# Editing a minibinder against a Streptomyces methyltransferase domain

The surface this binder covers combines an exposed strand of the target's sheet, a neighboring helix and a loop at the start of the chain. The target is a methyltransferase type 11 domain-containing protein from Streptomyces, possibly just one domain of it.

Target sequence: MLFSEVIEHLVDPDAALDEIRRILRPGGHLMLSTPNLAAWYNRALLLAGVQPVFSEVSLRGIHGRPGREVVGHLRLYTARALREFVAASGFTVVTLEGAPFHGVPRPLRPLDRLACARPQLASILLLHARRT

Starting binder, 93 residues: QRFYRLELNDPRVRERLERLFRRFDADHFAAVFNFEDDDGRVVDILFVAERNDGGELDPHVFVADDDDVSADDVERALDENEELFERFARILQ

Modelled complex:
Amino acid sequence: MLFSEVIEHLVDPDAALDEIRRILRPGGHLMLSTPNLAAWYNRALLLAGVQPVFSEVSLRGIHGRPGREVVGHLRLYTARALREFVAASGFTVVTLEGAPFHGVPRPLRPLDRLACARPQLASILLLHARRT
Amino acid sequence: QRFYRLELNDPRVRERLERLFRRFDADHFAAVFNFEDDDGRVVDILFVAERNDGGELDPHVFVADDDDVSADDVERALDENEELFERFARILQ
Repeated sequence: MLFSEVIEHLVDPDAALDEIRRILRPGGHLMLSTPNLAAWYNRALLLAGVQPVFSEVSLRGIHGRPGREVVGHLRLYTARALREFVAASGFTVVTLEGAPFHGVPRPLRPLDRLACARPQLASILLLHARRT
Repeated sequence: QRFYRLELNDPRVRERLERLFRRFDADHFAAVFNFEDDDGRVVDILFVAERNDGGELDPHVFVADDDDVSADDVERALDENEELFERFARILQ
């Protein structure tokens, strides 16, 4: 269930983006993905007082929602927060797209795919930026 | 947090990265991934590619943590993230 994503696990994401910027040439492309805190189901879960998917309160187990696997996400991002953070770190955001999440129960996957039309609702955020 | 260049002398991994990134229509890019090592620790990997003087993509791998990362670990990360790479390639088109 791991998403191939770094930024939500970083202790110091500002320093990490600084290092990525130093490695890239001006005009270089940054590609990243991260789970969406504000995914369509997380909005419903929060209204019900249930712990959002992708968020964790323990390194040893899942509490406040169904599930068993802990991934160790340190920070979660909404579409707006991710866009603003990357832009503030010396990049120009070119696109932000939604992607589905394979962990969504099969009956709900059509809804998850539909949500990808609006990145604000998608399970996964895919960001493309260029180094300034 | 620092990214440290990983010395990849294994031509298998290099060839795979070159094939994968050949789809990208870009001169220089970075993509970030994670994987779980044998101890269950999440390790962060940065893939950087830039076009060299001969017009070929020259891939590099960096690791965010100072852990030992093997060529097999890199291949697992690529296997687990193949669909994500395909989505990124489409975005860059």

All structures and binding effects here are computed, and none has been measured.

The binder's second strand pairs with the target's backbone at His29 and Met31. Its sheet reaches target Val6, Ile23 and Arg25, while its second helix lies over target Met31, Leu126 and His128. Each variant carries one edit to the reference, the leading design at that point, which begins as the starting binder.

## 1. Q1H

Binder Gln1 sits in a loop, grazing target Leu10, Ala15, Ala16 and Glu19. With histidine there, predicted affinity falls, and the edit is dropped. The model cannot place this variant reliably, and such light original contacts do not explain why.

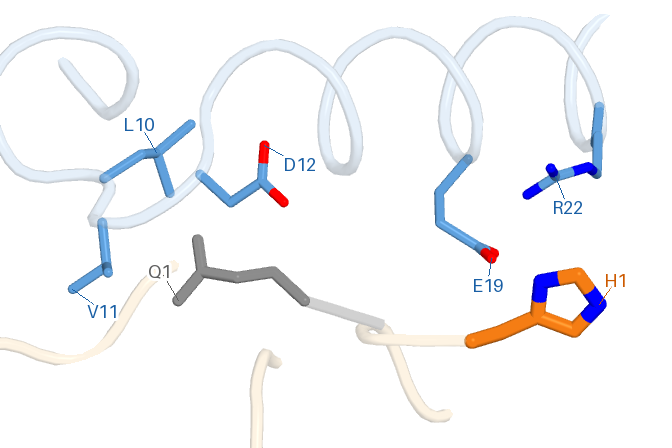
Q1H laid onto the earlier design's pose, with the old side chain gray, the new one orange and target residues, including Leu10 and Glu19, blue. Only one of the repeated predictions is pictured each time, with dashes for its possible hydrogen bonds; the discussion ignores those that don't recur across predictions.

## 2. I91M

Ile91, in the binder's second helix, rests against target Met31, Glu97, Leu126 and His128. Methionine is favored by the calculation, and this variant becomes the reference.

Met91 keeps those partners and adds target Leu127. A longer, flexible, unbranched side chain probably settles more fully onto this patch of sheet. Elsewhere, binder Asn34 gains a backbone hydrogen bond to target Ser4.

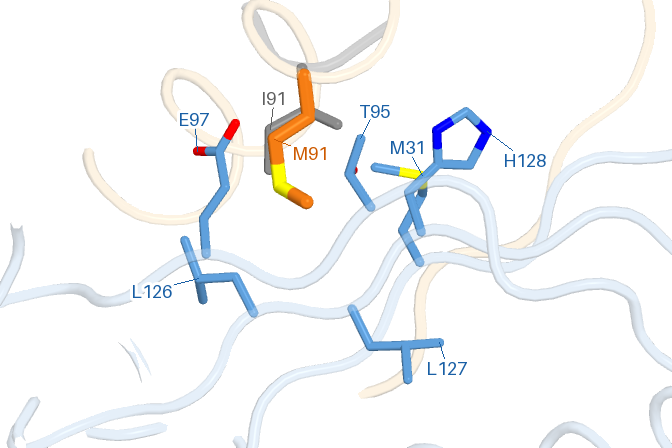
I91M beside target Met31, Glu97, Leu126, Leu127 and His128.

## 3. L84V

Earlier in the same helix, Leu84 brushes target Ser4, Ser33 and Leu126. Shortening it to valine leaves predicted affinity about the same, so leucine stays.

Val84 still skims target Ser33 and Leu126, though binder Asn34 and Asn81 each lose a hydrogen bond to target Ser4. In this reference, the position seems peripheral enough to accept a smaller nonpolar residue.

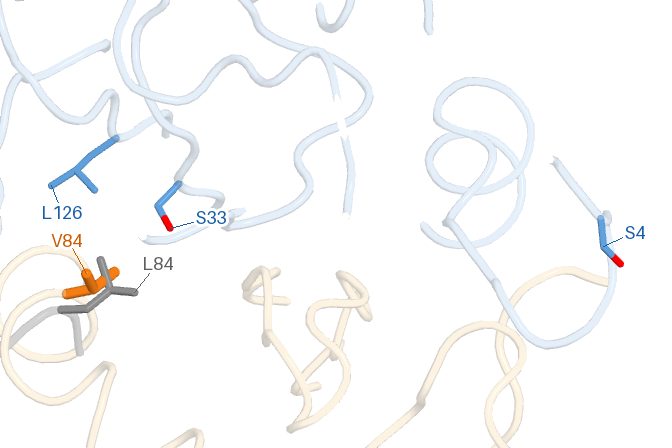
L84V with target Ser4, Ser33 and Leu126.

## 4. R87Y

Binder Arg87, also in the second helix, lies against target Ala99, Pro100 and Leu126. The tyrosine variant is predicted to bind better and takes over as the reference, now carrying I91M+R87Y.

Tyr87 keeps target Ala99 and Leu126 and trades Pro100 for Leu2. These neighbors are all nonpolar, so an aromatic ring plausibly suits them better than a charged group. Binder Val32 also gains a backbone hydrogen bond to target Ser4.

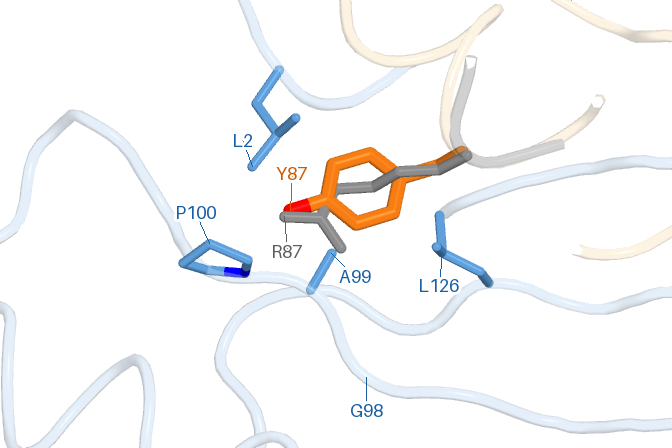
R87Y among target Leu2, Ala99, Pro100 and Leu126.

## 5. M91I

This edit restores isoleucine where binder Met91 contacts target Met31, Glu97, Leu126, Leu127 and His128. Predicted affinity decreases sharply, and methionine is retained.

No dependable bound arrangement emerges, although isoleucine had one in the starting binder. The preference for methionine therefore holds with either residue at binder position 87, and the branched side chain may be harder to accommodate alongside tyrosine.

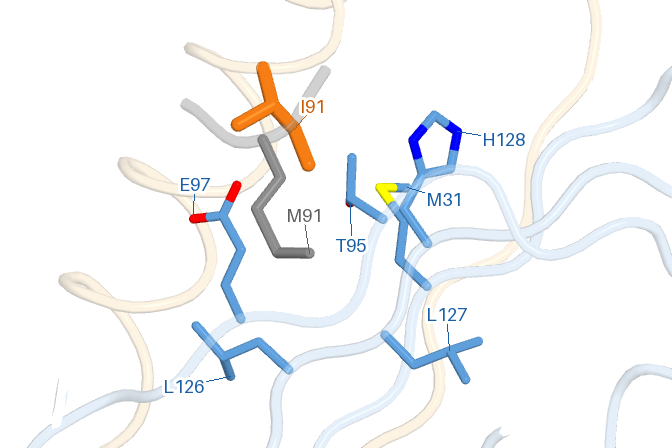
M91I with target Met31, Glu97, Leu126 and His128.

## 6. L84K

In the present reference, binder Leu84 nestles against target Ser4 and Ser33. Lysine is strongly disfavored by the calculation and is not kept.

Lys84 touches target Phe3 and forms a salt bridge with Glu5. However, binder Phe3 loses target Ile20, and binder Val32 loses its hydrogen bond to Ser4. Given that valine was tolerated earlier, the long, charged side chain may disturb the fit by more than its salt bridge repays.

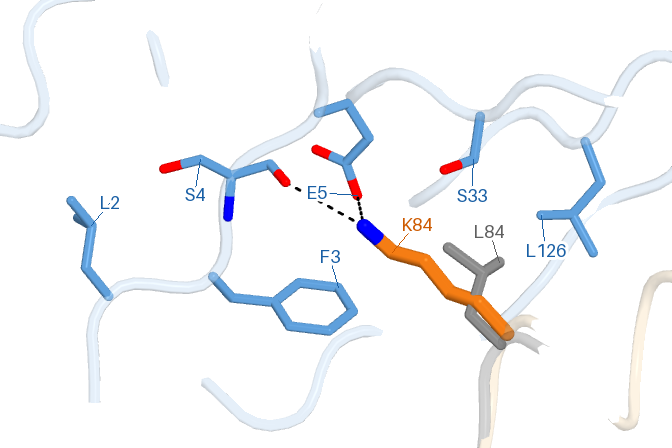
L84K near target Phe3, Ser4, Glu5 and Ser33.

## 7. N81M

Asn81, in the binder's second helix, makes only glancing contact with target Met1, Phe3 and Ser4. The methionine variant is much less likely to bind, by the model, and is set aside.

Its position on the target is uncertain. Asn81 hydrogen-bonded to the backbone of target Ser4 in an earlier reference, so a small polar group may matter here more than its light contacts suggest.

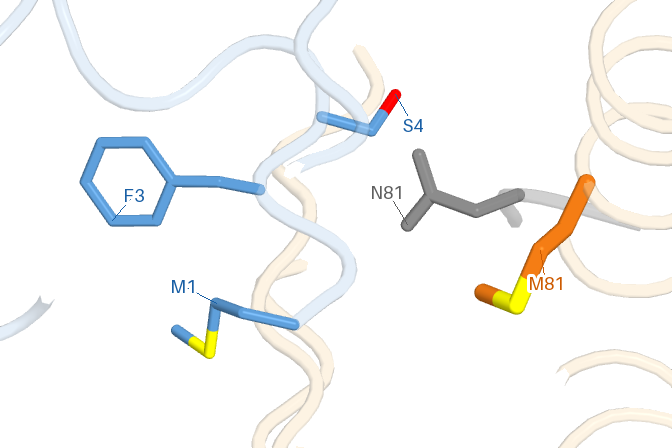
N81M next to target Met1, Phe3 and Ser4.

## 8. N81D

The same binder asparagine, at the fringe of target Met1, Phe3 and Ser4, now becomes aspartate. Predicted affinity falls steeply, leaving the reference unchanged.

Again the model finds no convincing complex. Aspartate keeps asparagine's shape but carries a charge and lacks a side-chain hydrogen bond donor. Methionine lacks one too, which suggests that the neutral amide is what suits this spot.

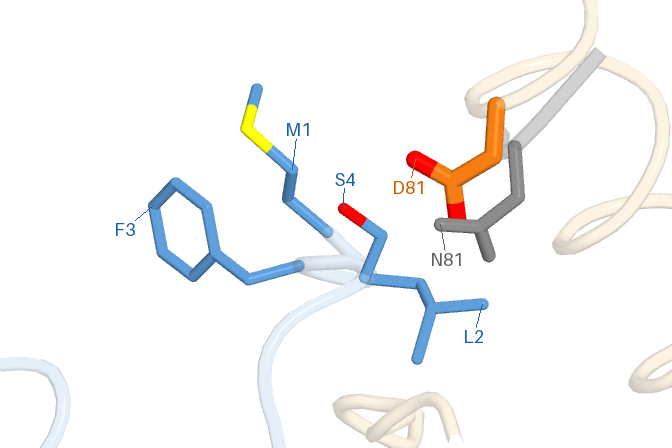
N81D alongside target Met1, Leu2, Phe3 and Ser4.

## 9. L92F

Near the end of the second helix, binder Leu92 meets target His29, Met31 and His128. With phenylalanine, the design is predicted to bind much worse, so Leu92 remains.

The ring touches the same residues, but contacts shift elsewhere. Binder Tyr87 gains target Pro100, while binder Leu84 leaves Ser4 and Ser33 and binder Phe3 leaves Ile20. The extra bulk may be nudging the helix out of place.

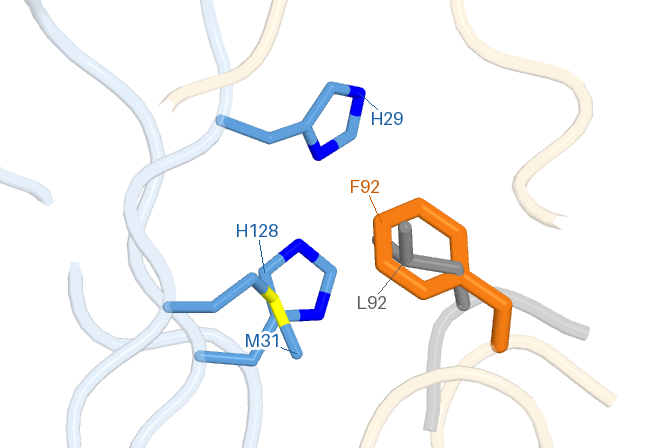
L92F against target His29, Met31 and His128.

## 10. N34P

Asn34, on the binder's second strand, touches target Ser4 and Glu5 and hydrogen-bonds to both. Proline lowers predicted affinity and is discarded.

Pro34 stays in contact with both residues, but the hydrogen bonds disappear, as does the one from binder Val32 to target Ser4. Proline has neither a backbone NH nor a polar side chain, a likely handicap beside this loop.

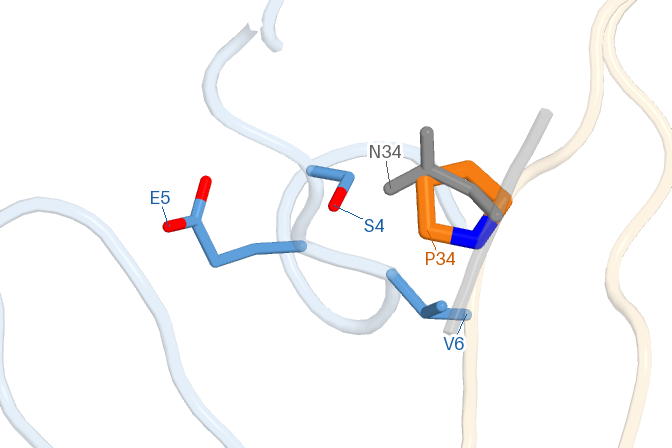
N34P beside target Ser4, Glu5 and Val6.

## 11. M91N

Asparagine replaces binder Met91 in its seat among target Met31, Glu97 and Leu126 through His128. The calculation disfavors this heavily, and the reference stands.

The variant has no trustworthy docked position. Asparagine is short and polar, while isoleucine is nonpolar but lacks methionine's reach. Together, the results suggest that the site rewards a long, flexible, nonpolar side chain.

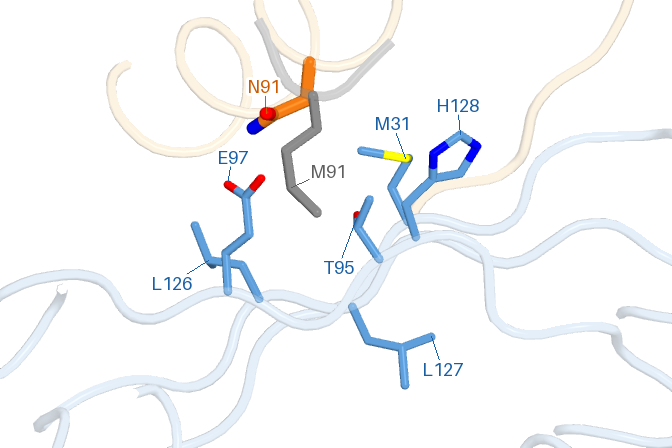
M91N with target Met31, Glu97, Leu126 and His128.

## 12. H28E

His28, on the binder's second strand, contacts target Leu24, Arg25 and Gly28, and hydrogen-bonds to the backbone at Arg25 and His29. Glutamate makes the design less likely to bind, by the model, and is not carried forward.

Glu28 preserves those hydrogen bonds and adds a salt bridge to target Arg25, but loses Gly28. The ring's fit may be worth more than an exposed ion pair, especially as binder Glu50 already pairs with that arginine in the starting design.

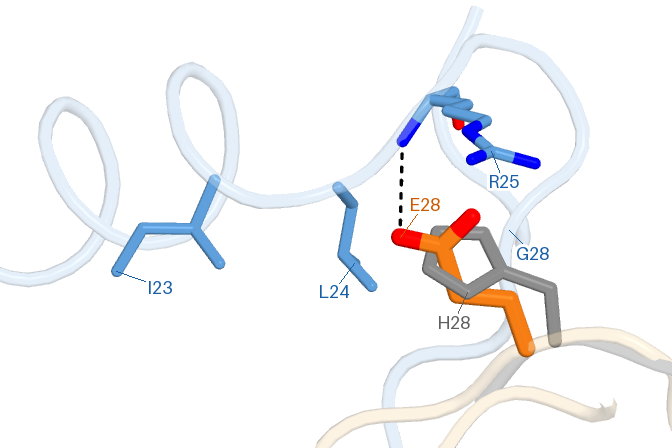
H28E near target Leu24, Arg25 and Gly28.

## 13. F62L

From the binder's fourth strand, Phe62 leans on target Ile23. Predicted affinity drops substantially with leucine, so phenylalanine stays.

Leu62 still reaches target Ile23, and binder Val48 joins it. However, binder Leu46 loses that contact, and binder Val32 loses its backbone pairing with target Met31. The larger ring may brace the sheet in a position that supports strand pairing.

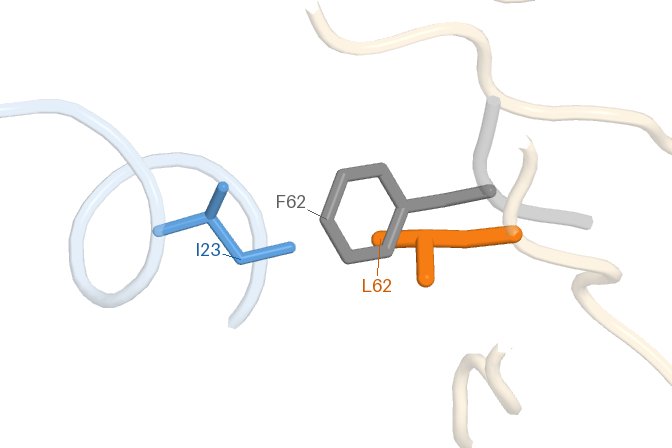
F62L facing target Ile23.

## 14. A26H

Ala26 sits in a binder loop, against target His29. The histidine variant is predicted to bind far worse and is left behind.

The model cannot settle on a binding mode for it. Crowding near the paired strands is a plausible cause, though there are no reliable new contacts to confirm it.

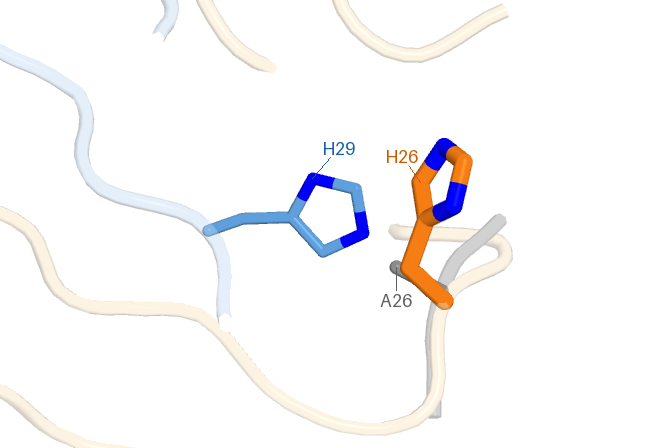
A26H next to target His29.

## 15. D44R

Asp44, on the binder's third strand, touches target Val6. Reversing its charge with arginine decreases predicted affinity, and the reference keeps aspartate.

Arg44 retains target Val6 and extends to Leu10, but finds no salt bridge. Meanwhile, binder Val32 and Leu84 lose their interactions with target Ser4. The added reach may come at the expense of the fit along the target's loop.

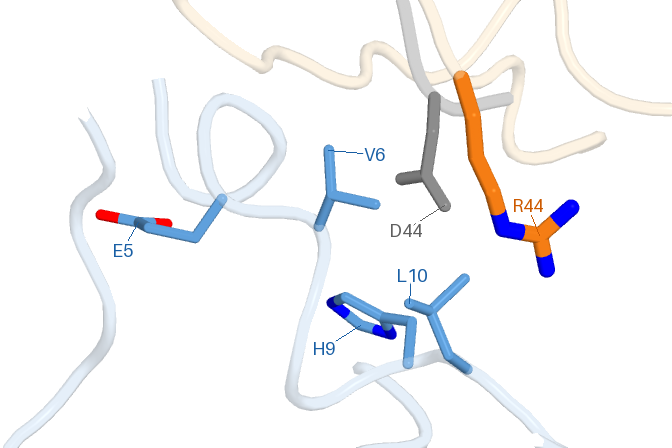
D44R with target Glu5, Val6, His9 and Leu10.

## 16. L46R

Further along the third strand, binder Leu46 contacts Ile20 and Ile23 on the target's helix. Arginine is strongly disfavored by the calculation and is not adopted.

The predicted placement becomes unreliable. Pressing a charged group against these isoleucines probably costs water interactions that the nonpolar surface cannot replace.

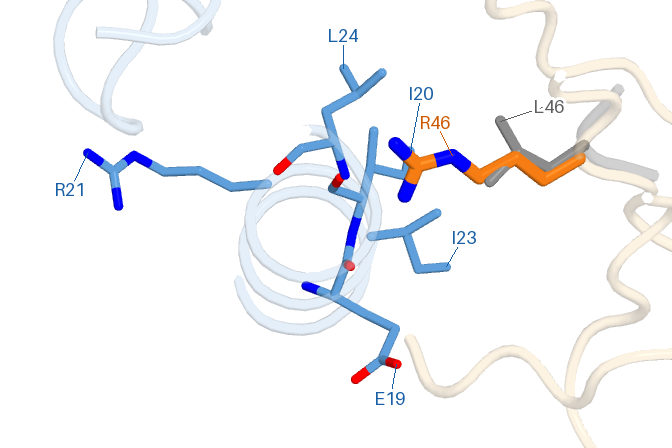
L46R laid onto the earlier design's pose, near target Glu19, Ile20, Ile23 and Leu24.

## 17. A31V

Ala31, in the binder's second strand, only just reaches the target's Met31. With valine, predicted affinity rises, and the edit joins the reference.

Val31 makes fuller contact with that methionine. Valine is well suited to strands, and its modest extra bulk probably fills spare room. Elsewhere, binder Val48 gains target Ile23 as binder Leu46 loses it, and binder Tyr87 gains target Phe3. Binder Val32 gives up its hydrogen bond to target Ser4.

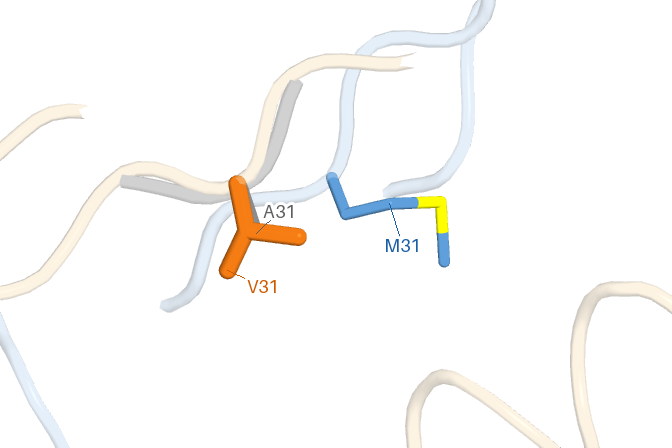
A31V against target Met31.

## What this target wants from a binder

The best design overall carries A31V+R87Y+I91M. It is predicted to bind far better than the starting binder, and the model is confident in its interface.

Final sequence: QRFYRLELNDPRVRERLERLFRRFDADHFAVVFNFEDDDGRVVDILFVAERNDGGELDPHVFVADDDDVSADDVERALDENEELFEYFARMLQ

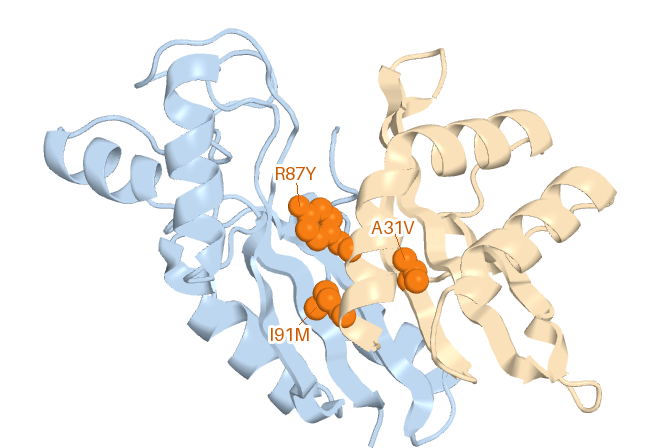
The final complex, with the target pale blue, the binder pale orange and side chains that differ from the start as orange spheres.

The predictions favor a paired strand with closely fitted nonpolar side chains around it. Binder His28, Ala30 and Val32 supply the backbone pairing with target His29 and Met31. Binder Val31, Phe88, Met91 and Leu92 surround target Met31, with a small branched residue preferred at 31, a long flexible one at 91 and leucine over phenylalanine at 92. An aromatic ring at binder position 87 covers target Phe3, Ala99 and Leu126.

Against the target's helix, the calculations favor keeping binder Leu46 nonpolar and Phe62 aromatic. At the loop around target Ser4, they favor the neutral amides of binder Asn34 and Asn81, both hydrogen-bonded there in the final design, plus a modest nonpolar residue at 84.

The modelled results argue against proline at binder position 34, extra bulk at 26 or 92, histidine at 1, and the new or reversed charges tried at 28, 44, 46, 81 and 84. Even the edits that create a salt bridge lower predicted affinity, so a new contact is best judged together with what the rest of the interface gives up.